A nanobody against an EthD domain-containing protein

Our target was an EthD domain-containing protein from Solirubrobacterales. Its site combined helices, loops and strands, with hydrophobic side chains lying among charged ones.

The target sequence was: MGTRKLYLVFSKPPDRVSDDEYQRWYDVHARENIQSPGFVSARRFAITPSRGDDAPLSHLALYEYEDEQQVWRDDLDRRIGLGMIQLPEWFREITFQSWDCSALSDRIDP

The binder, a 114-residue nanobody, started as: DVQLQESGGGLVQAGGSLRLSCAASGSTLNIVKRGWWRQAPGKEREFVARIDYLHNPELADSVKGRFTISIDSAENTLALQMNRLKPEDTAVYYCFARQAGDYWGQGTQVTVSS

Predicted complex (target, then binder):
């Protein structure tokens, strides 16, 4: 049984891309990404400020995976390089920030 | 196919700065990594810096704190800002891009005099 890990990808689309267009592309993108070995699931979230400050990045893609990160990263890089992942022409204008997380506890239920 | 054109090399005194640029053209949307390698006379080509498609940089230990790698998406141009240059930084600097395979520029000479 592999250790559960998270890959968190925060992002903001360029101003010229509507939230609707961005979400439609990203929904496909997340489904394509998780085809690499090791991924368990993906879920997308909109980010809202909790205390009145604007969030600098407005979108989160949360990926759960097991096994070593390098396994899915190598496969995903290969698929991107071969043109197997749908990338919009404005892809390089997206602002990204990503983090890898390892669990410090088992899931805590109410 | 990707074509890479380097510019910005030259002669500079130790302690000085240079900024290298690498313009990419062709089918560049699927480039997963871009970067810089260098080769001094009589030595093997060595890694300097790279940036991935999410713009996360990685620099060789020998240049951390002195060099900065960046990309201008609008101009599709990779840059290497080189500060506090040392004679040991003298080399031909090669731009590279990885897609399905690796693509290299022709190199630009950087010479750091004492």
């Amino acid at each position: 049984m592999g250790t559960r890990k998270l890959y968190l990808v925060f992002s903001k689309p360029p101003d010229r891309v509507s939230d609707d267009e961005y979400q439609r592309w990203y929904d496909v993108h997340a489904r394509e990404n998780i085809q690499s070995p090791g991924f368990v699931s993906a879920r997308r979230f909109a980010i809202t400020p909790s205390r009145g400050d604007d969030a600098p990045l407005s979108h989160l893609a949360l990926y759960e995976y097991e096994d070593e990160q390098q396994v899915w990263r190598d496969d995903l890089d290969r698929r991107i390089g071969l043109g197997m992942i749908q990338l919009p022409e404005w892809f390089r204008e997206i602002t990204f920030q990503s983090w890898d997380c390892s669990a410090l506890s088992d899931r805590i239920d109410p | 196919d990707v074509q890479l054109q380097e510019s910005g090399g030259g002669l500079v005194q130790a302690g000085g700065s240079l900024r290298l640029s690498c313009a990419a053209s062709g089918s560049t949307l699927n480039i997963v990594k871009r970067g810089w390698w260098r080769q001094a006379p009589g030595k093997e080509r060595e890694f300097v810096a790279r940036i991935d498609y999410l713009h996360n940089p990685e620099l060789a230990d020998s240049v951390k704190g002195r060099f900065t790698i960046s990309i201008d998406s609008a101009e599709n141009t990779l840059a290497l800002q080189m500060n506090r240059l040392k004679p040991e930084d003298t080399a031909v600097y090669y731009c590279f891009a990885r897609q399905a395979g690796d693509y290299w520029g022709q190199g630009t000479q950087v010479t750091v005099s004492s």

All the structures and outcomes here were computed, with each modelled interface assessed rather than measured. Every substitution was in the nanobody, numbered sequentially along its chain, and each candidate was compared with the incumbent, the best design so far.

At the outset, the binder's CDR1 lay against target Asp77, Ile80, Leu87 and Arg92. CDR2 reached target Ile80, Phe91 and Phe96, and CDR3 met target Gly81.

We begin in CDR2. Tyr53 to Pro was evaluated for its predicted effect on binding, and the call was strongly unfavorable. The tyrosine had packed against target Ile80 and Phe91, whereas the candidate could not be placed reliably. Proline probably lacked the reach and constrained the loop.

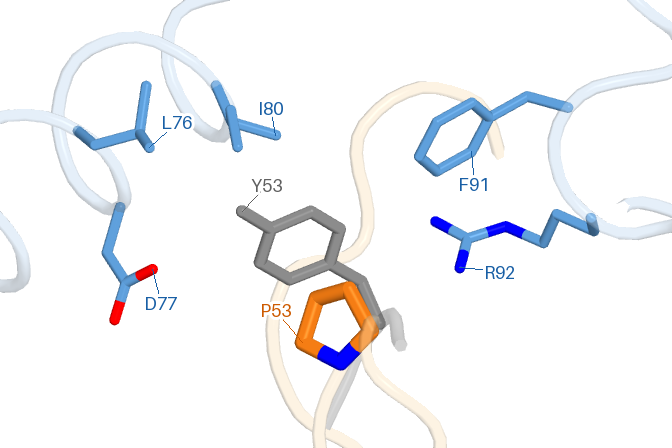
Tyr53 to Pro, overlaid on the earlier pose near target Ile80 and Phe91, with the old side chain gray, the new one orange and target residues blue. Here and below, any dashes link polar atoms that lie close in one sampled model; the description keeps to bonds found in a majority of the models.

With Leu29 to Val in CDR1 and Tyr53 to Asp, recognition of the target was expected to deteriorate sharply. Leu29 had rested on target Leu87, and again no dependable pose emerged. Valine is shorter, and aspartate would bring negative charge near target Asp77, so either could have been responsible.

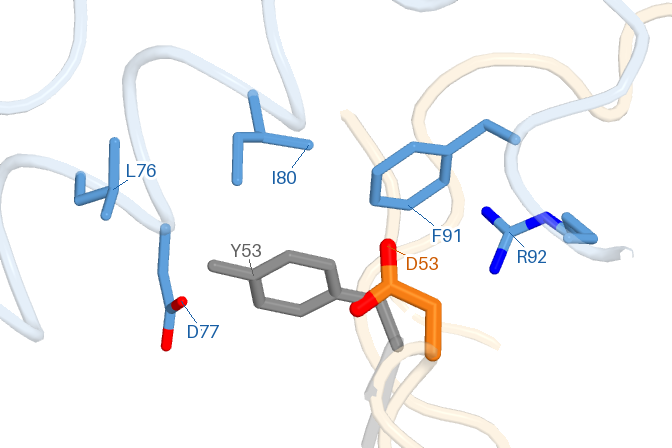
Tyr53 to Asp, overlaid on the earlier pose near target Asp77, Ile80 and Phe91.

Following Arg34 to Glu in CDR1 and His55 to Trp in CDR2, predicted binding was enhanced. Arg34 had faced the like charge of target Arg92, and glutamate formed a salt bridge there. His55 had only grazed that arginine, while tryptophan packed against it and target Phe96 and hydrogen-bonded to the backbone of target Ile94. Both changes plausibly helped, despite lost contacts at binder Asn30 and Ser73. This candidate became the incumbent.

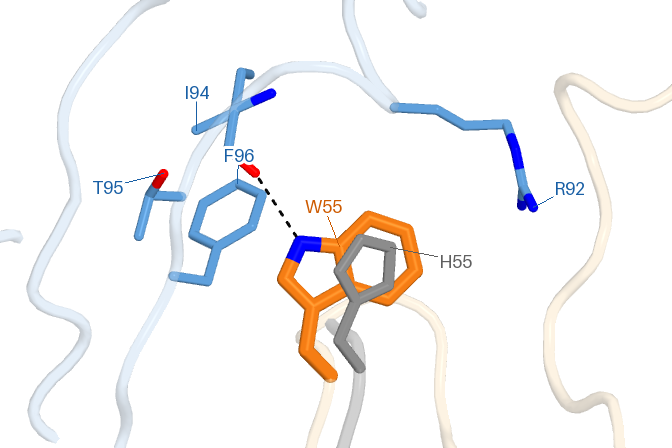
His55 to Trp beside target Arg92, Ile94 and Phe96.

Leu29 to Tyr with Leu54 to Pro made the nanobody bind much worse in the model. Leu29 had lightly brushed the target around Leu87, and tyrosine settled on target Glu89. In CDR2, proline kept the leucine's contacts with target Val9 and Phe96 and added Tyr7. The contacts hardly explained so large a loss, though proline may have strained the loop.

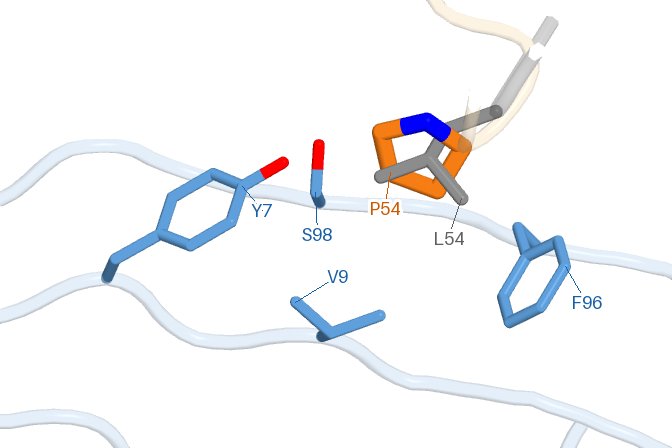
Leu54 to Pro beside target Tyr7, Val9 and Phe96.

For Asn30 to Arg with Val32 to Thr, both in CDR1, the computed call was unfavorable. Arginine replaced glancing contacts with hydrogen bonds to the backbone of target Ile80 and Ile85, and packed on target Gly83 and Leu87. Threonine, like valine, lay against target Asp77 and Ile80. Perhaps burying more polar groups cost more than the new bonds repaid.

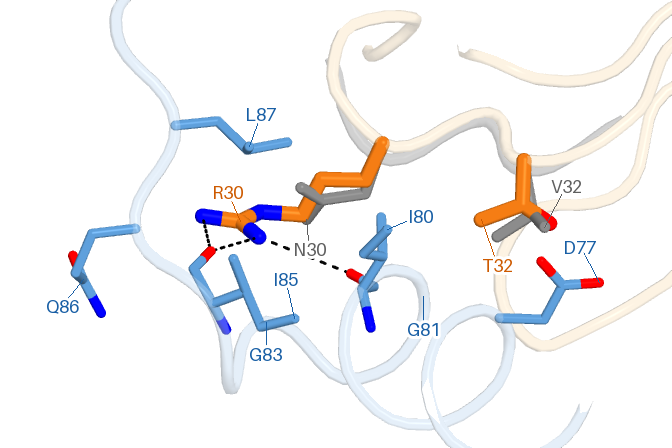
Asn30 to Arg and Val32 to Thr beside target Asp77, Ile80, Gly83, Ile85 and Leu87.

With Leu54 to Asn and Asn56 to Leu in CDR2, recognition was predicted to deteriorate greatly. Leu54 had covered target Val9 and Phe96, and Asn56 had hydrogen-bonded to target Ser98. The swap left no trustworthy pose, possibly because it offered a polar group to the hydrophobic patch and a hydrocarbon to the hydroxyl.

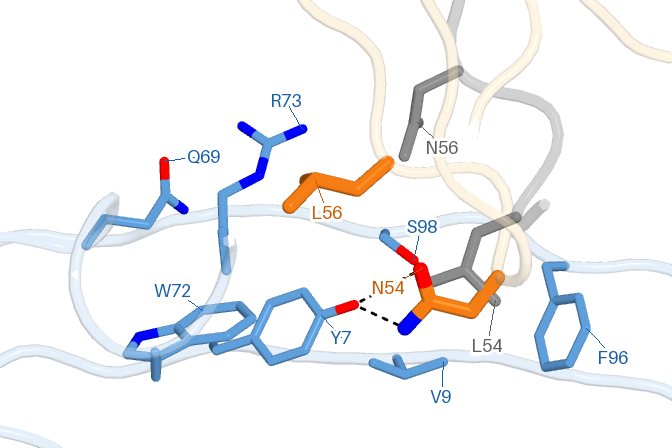
Leu54 to Asn and Asn56 to Leu near target Val9, Phe96 and Ser98.

Following Leu29 to Met alone, modelled binding was reduced. Methionine packed on target Glu89 and Phe91, which leucine had only skimmed. Closer contact did not help, and the contacts gave no clear reason.

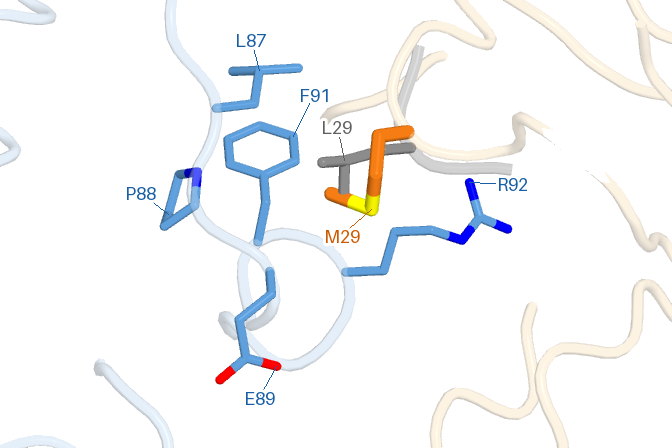
Leu29 to Met beside target Leu87, Glu89 and Phe91.

Thr28 to Val in CDR1 was predicted to make the nanobody bind better. Threonine had scarcely reached target Arg92, but valine packed against it and made a hydrogen bond through its own backbone. Binder Asn30 also regained its bond to the backbone of target Ile80. Trading a hydroxyl for a methyl presumably suited the arginine's hydrocarbon stem. Val28 joined the incumbent.

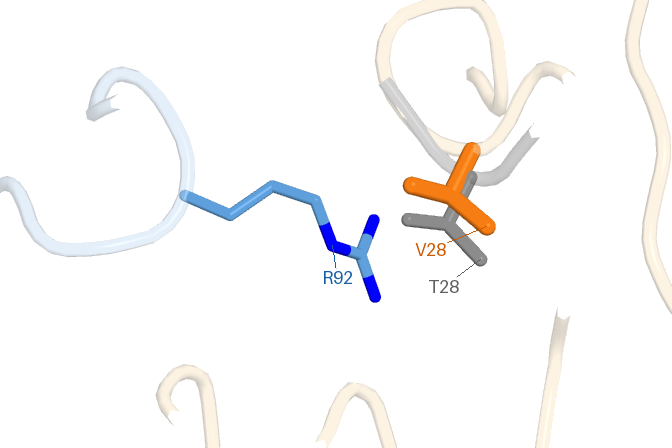
Thr28 to Val beside target Arg92.

Glu34 to Trp with Trp55 to Gly was evaluated next, and the prediction was unfavorable. Neither new residue held a lasting contact, so the salt bridge and the tryptophan's packing disappeared together. Binder Leu29 and framework Asn76 also let go of target Arg92, suggesting that a whole cluster had loosened.

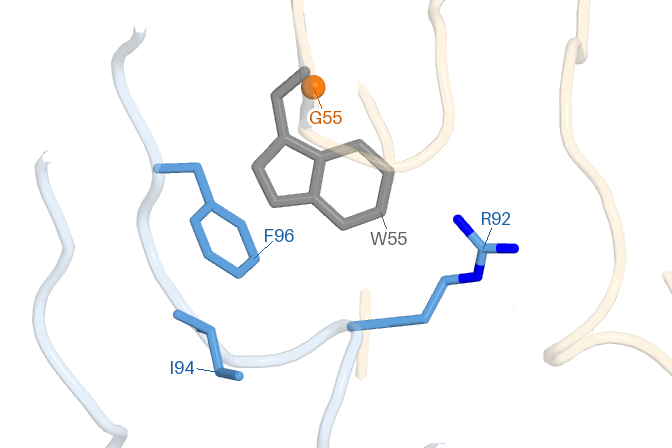
Trp55 to Gly near target Arg92, Ile94 and Phe96.

With Leu29 to Gly and Leu54 to Tyr, recognition was expected to deteriorate. Tyrosine extended the leucine's contact with target Phe96 to Tyr7, Val9 and Phe91, and hydrogen-bonded to target His29 and Asn33. Glycine, however, gave up packing on target Leu87 and Arg92, and binder Val28 and Asn30 lost their hydrogen bonds. Those CDR1 losses may have masked any benefit from tyrosine.

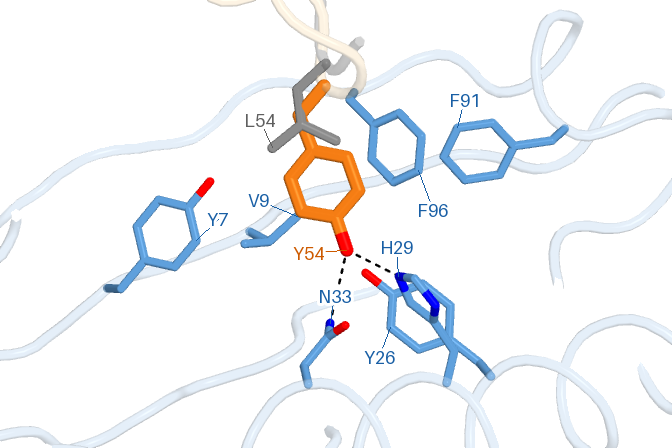
Leu54 to Tyr among target Tyr7, Val9, His29, Asn33, Phe91 and Phe96.

Following Leu29 to Gln and Asn30 to Thr, computed binding was reduced. Glutamine kept target Leu87 but lost Arg92, while threonine gave up the bond to target Ile80 and the packing on Gly81. Binder Val28 and Leu54 left target Arg92 and Phe96, respectively. New contacts, including a salt bridge from binder Lys33 to target Asp77, apparently did not compensate.

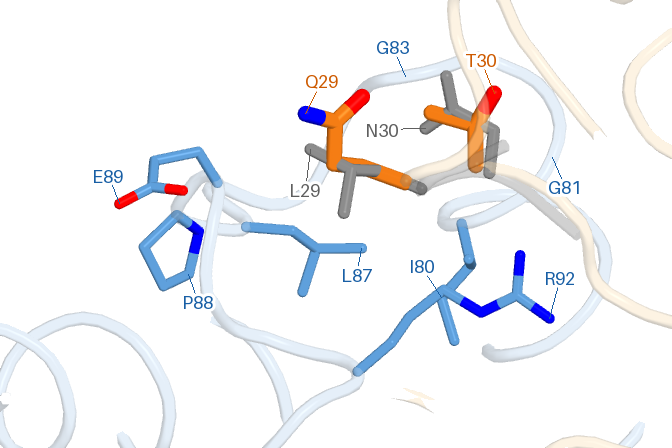
Leu29 to Gln and Asn30 to Thr near target Ile80, Gly81, Leu87 and Arg92.

Asn30 to Met, on its own, was predicted to make the nanobody bind far worse. Asparagine had bonded to the backbone of target Ile80 and nestled against Gly81, and with methionine no credible pose was found. Given the arginine and threonine candidates, both an amide and a compact shape may have mattered here.

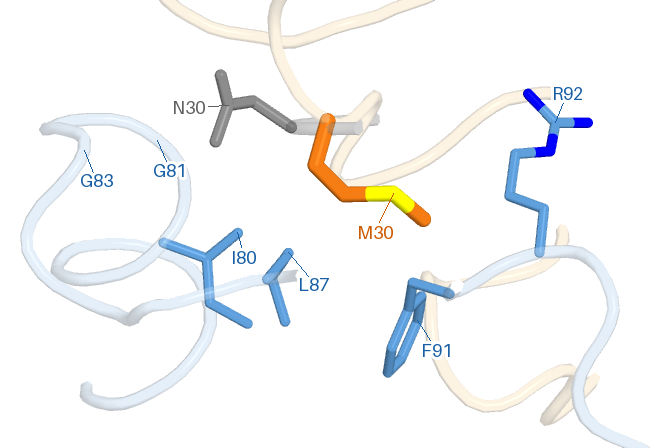
Asn30 to Met near target Ile80 and Gly81.

For Leu54 to Ile with Trp55 to Tyr, the modelled call was strongly unfavorable. Isoleucine still touched target Phe96. Tyrosine bonded to the backbone of target Arg92 instead of Ile94 and lost the tryptophan's packing on target Arg92 and Phe96, while binder Val28 lost its hydrogen bond. The smaller ring was a likely cause, although isoleucine's different branching could have contributed.

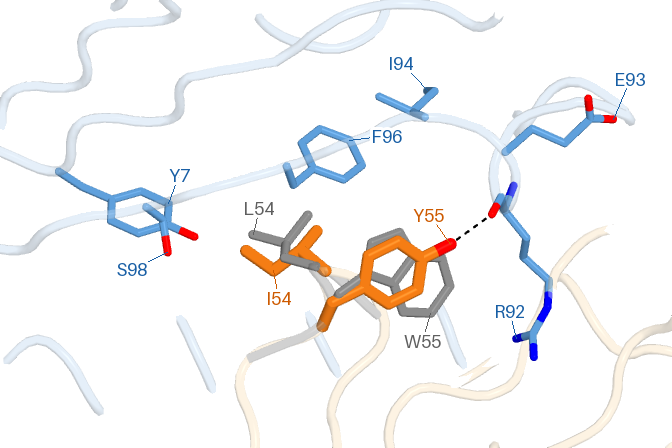
Trp55 to Tyr and Leu54 to Ile beside target Arg92, Ile94 and Phe96.

With Glu34 to Arg and, in CDR3, Asp102 to Gln, recognition was predicted to deteriorate markedly. Position 102 had no stable contact either way, but position 34 exchanged its salt bridge for a like charge beside target Arg92. Binder Val28 and Leu29 stopped packing there, and new backbone hydrogen bonds did not rescue the candidate. Repulsion was the likeliest explanation.

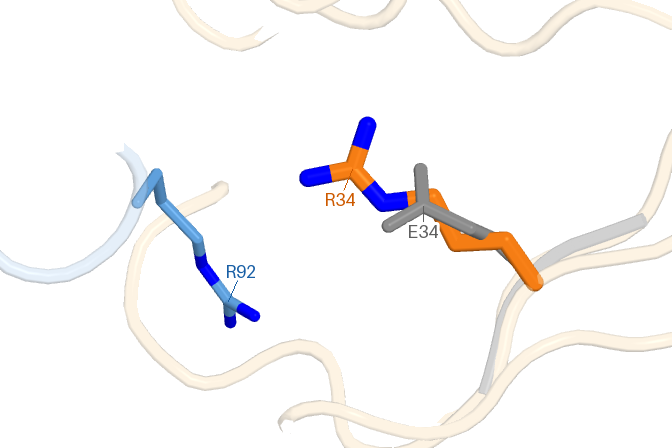
Glu34 to Arg beside target Arg92.

Following Tyr53 to Arg and, in CDR3, Gln99 to Leu, predicted binding was enhanced. Arginine gave up target Phe91, kept Ile80, added Leu76 and formed a salt bridge with target Asp77. Its long stem and charged tip seemed to suit this mixed surface. Leu99 touched target Gly81 less than glutamine had, but binder Ala100 gained packing on target Leu82, so the credit could not be divided. Although binder Val28 lost its hydrogen bond, both substitutions entered the incumbent.

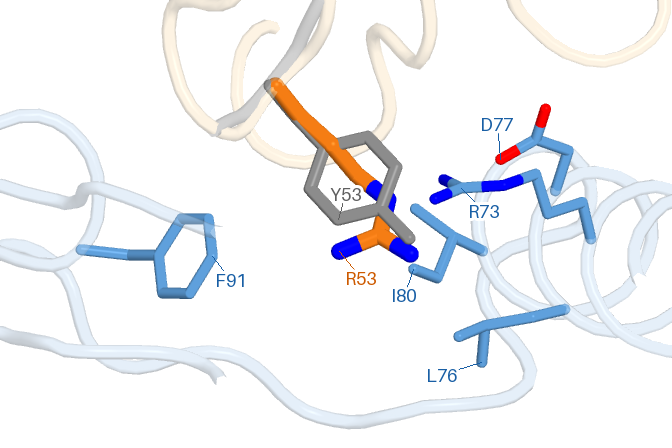
Tyr53 to Arg beside target Leu76, Asp77, Ile80 and Phe91.

Val32 to Thr with Arg53 to Tyr made the nanobody bind worse in the prediction. Threonine kept valine's contacts, while tyrosine returned to target Ile80 and Phe91 without the salt bridge. Binder Lys33 paired with target Asp77 instead, and binder Ala100 left target Leu82. This supported arginine at 53, though threonine had also appeared in an earlier losing pair.

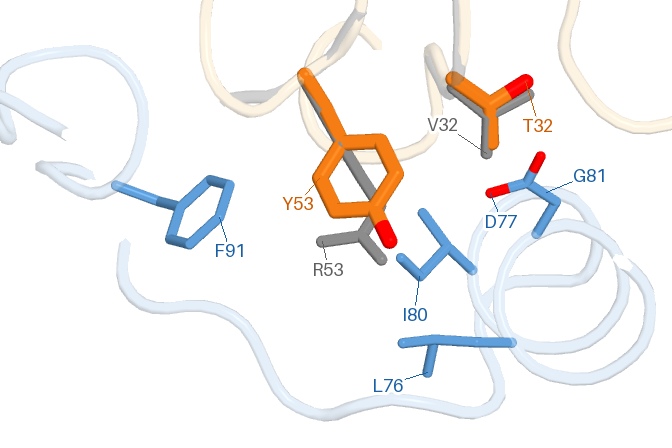
Arg53 to Tyr and Val32 to Thr near target Asp77, Ile80 and Phe91.

The best design overall therefore carried Thr28 to Val, Arg34 to Glu, Tyr53 to Arg, His55 to Trp and Gln99 to Leu. It was predicted to bind far better than the start, with a confidently modelled interface.

Its sequence was: DVQLQESGGGLVQAGGSLRLSCAASGSVLNIVKEGWWRQAPGKEREFVARIDRLWNPELADSVKGRFTISIDSAENTLALQMNRLKPEDTAVYYCFARLAGDYWGQGTQVTVSS

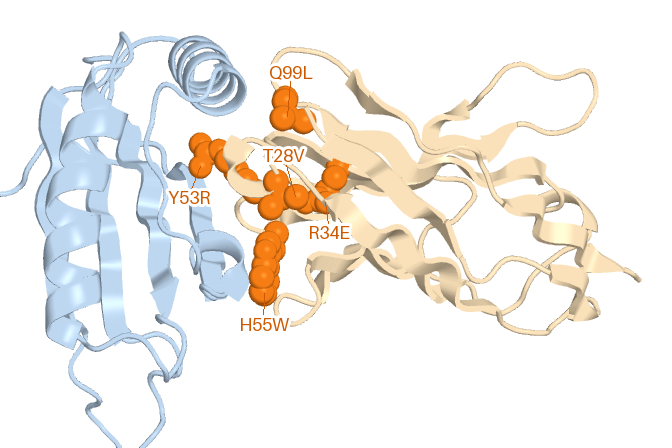
The final complex, with the target pale blue, the binder pale orange and side chains that differ from the start as orange spheres.

So what did this target want? The predictions favored surrounding target Arg92 with an acid at binder position 34, a large aromatic at 55 and hydrophobic side chains at 28 and 29. They favored a long, positive residue at 53 for target Asp77, with valine at 32 against target Ile80. They also favored keeping Leu54 on target Val9 and Phe96, Asn30 against the backbone of target Ile80, and Asn56 beside target Ser98.

They argued against positive charge at binder position 34, an acid at 53, proline at 53 or 54, a smaller residue at 55, and the replacements tried for Leu29 and Asn30. Many of those warnings rested on paired substitutions and remained tentative. Across the site, the predictions favored matched charge and shape over simply adding contacts.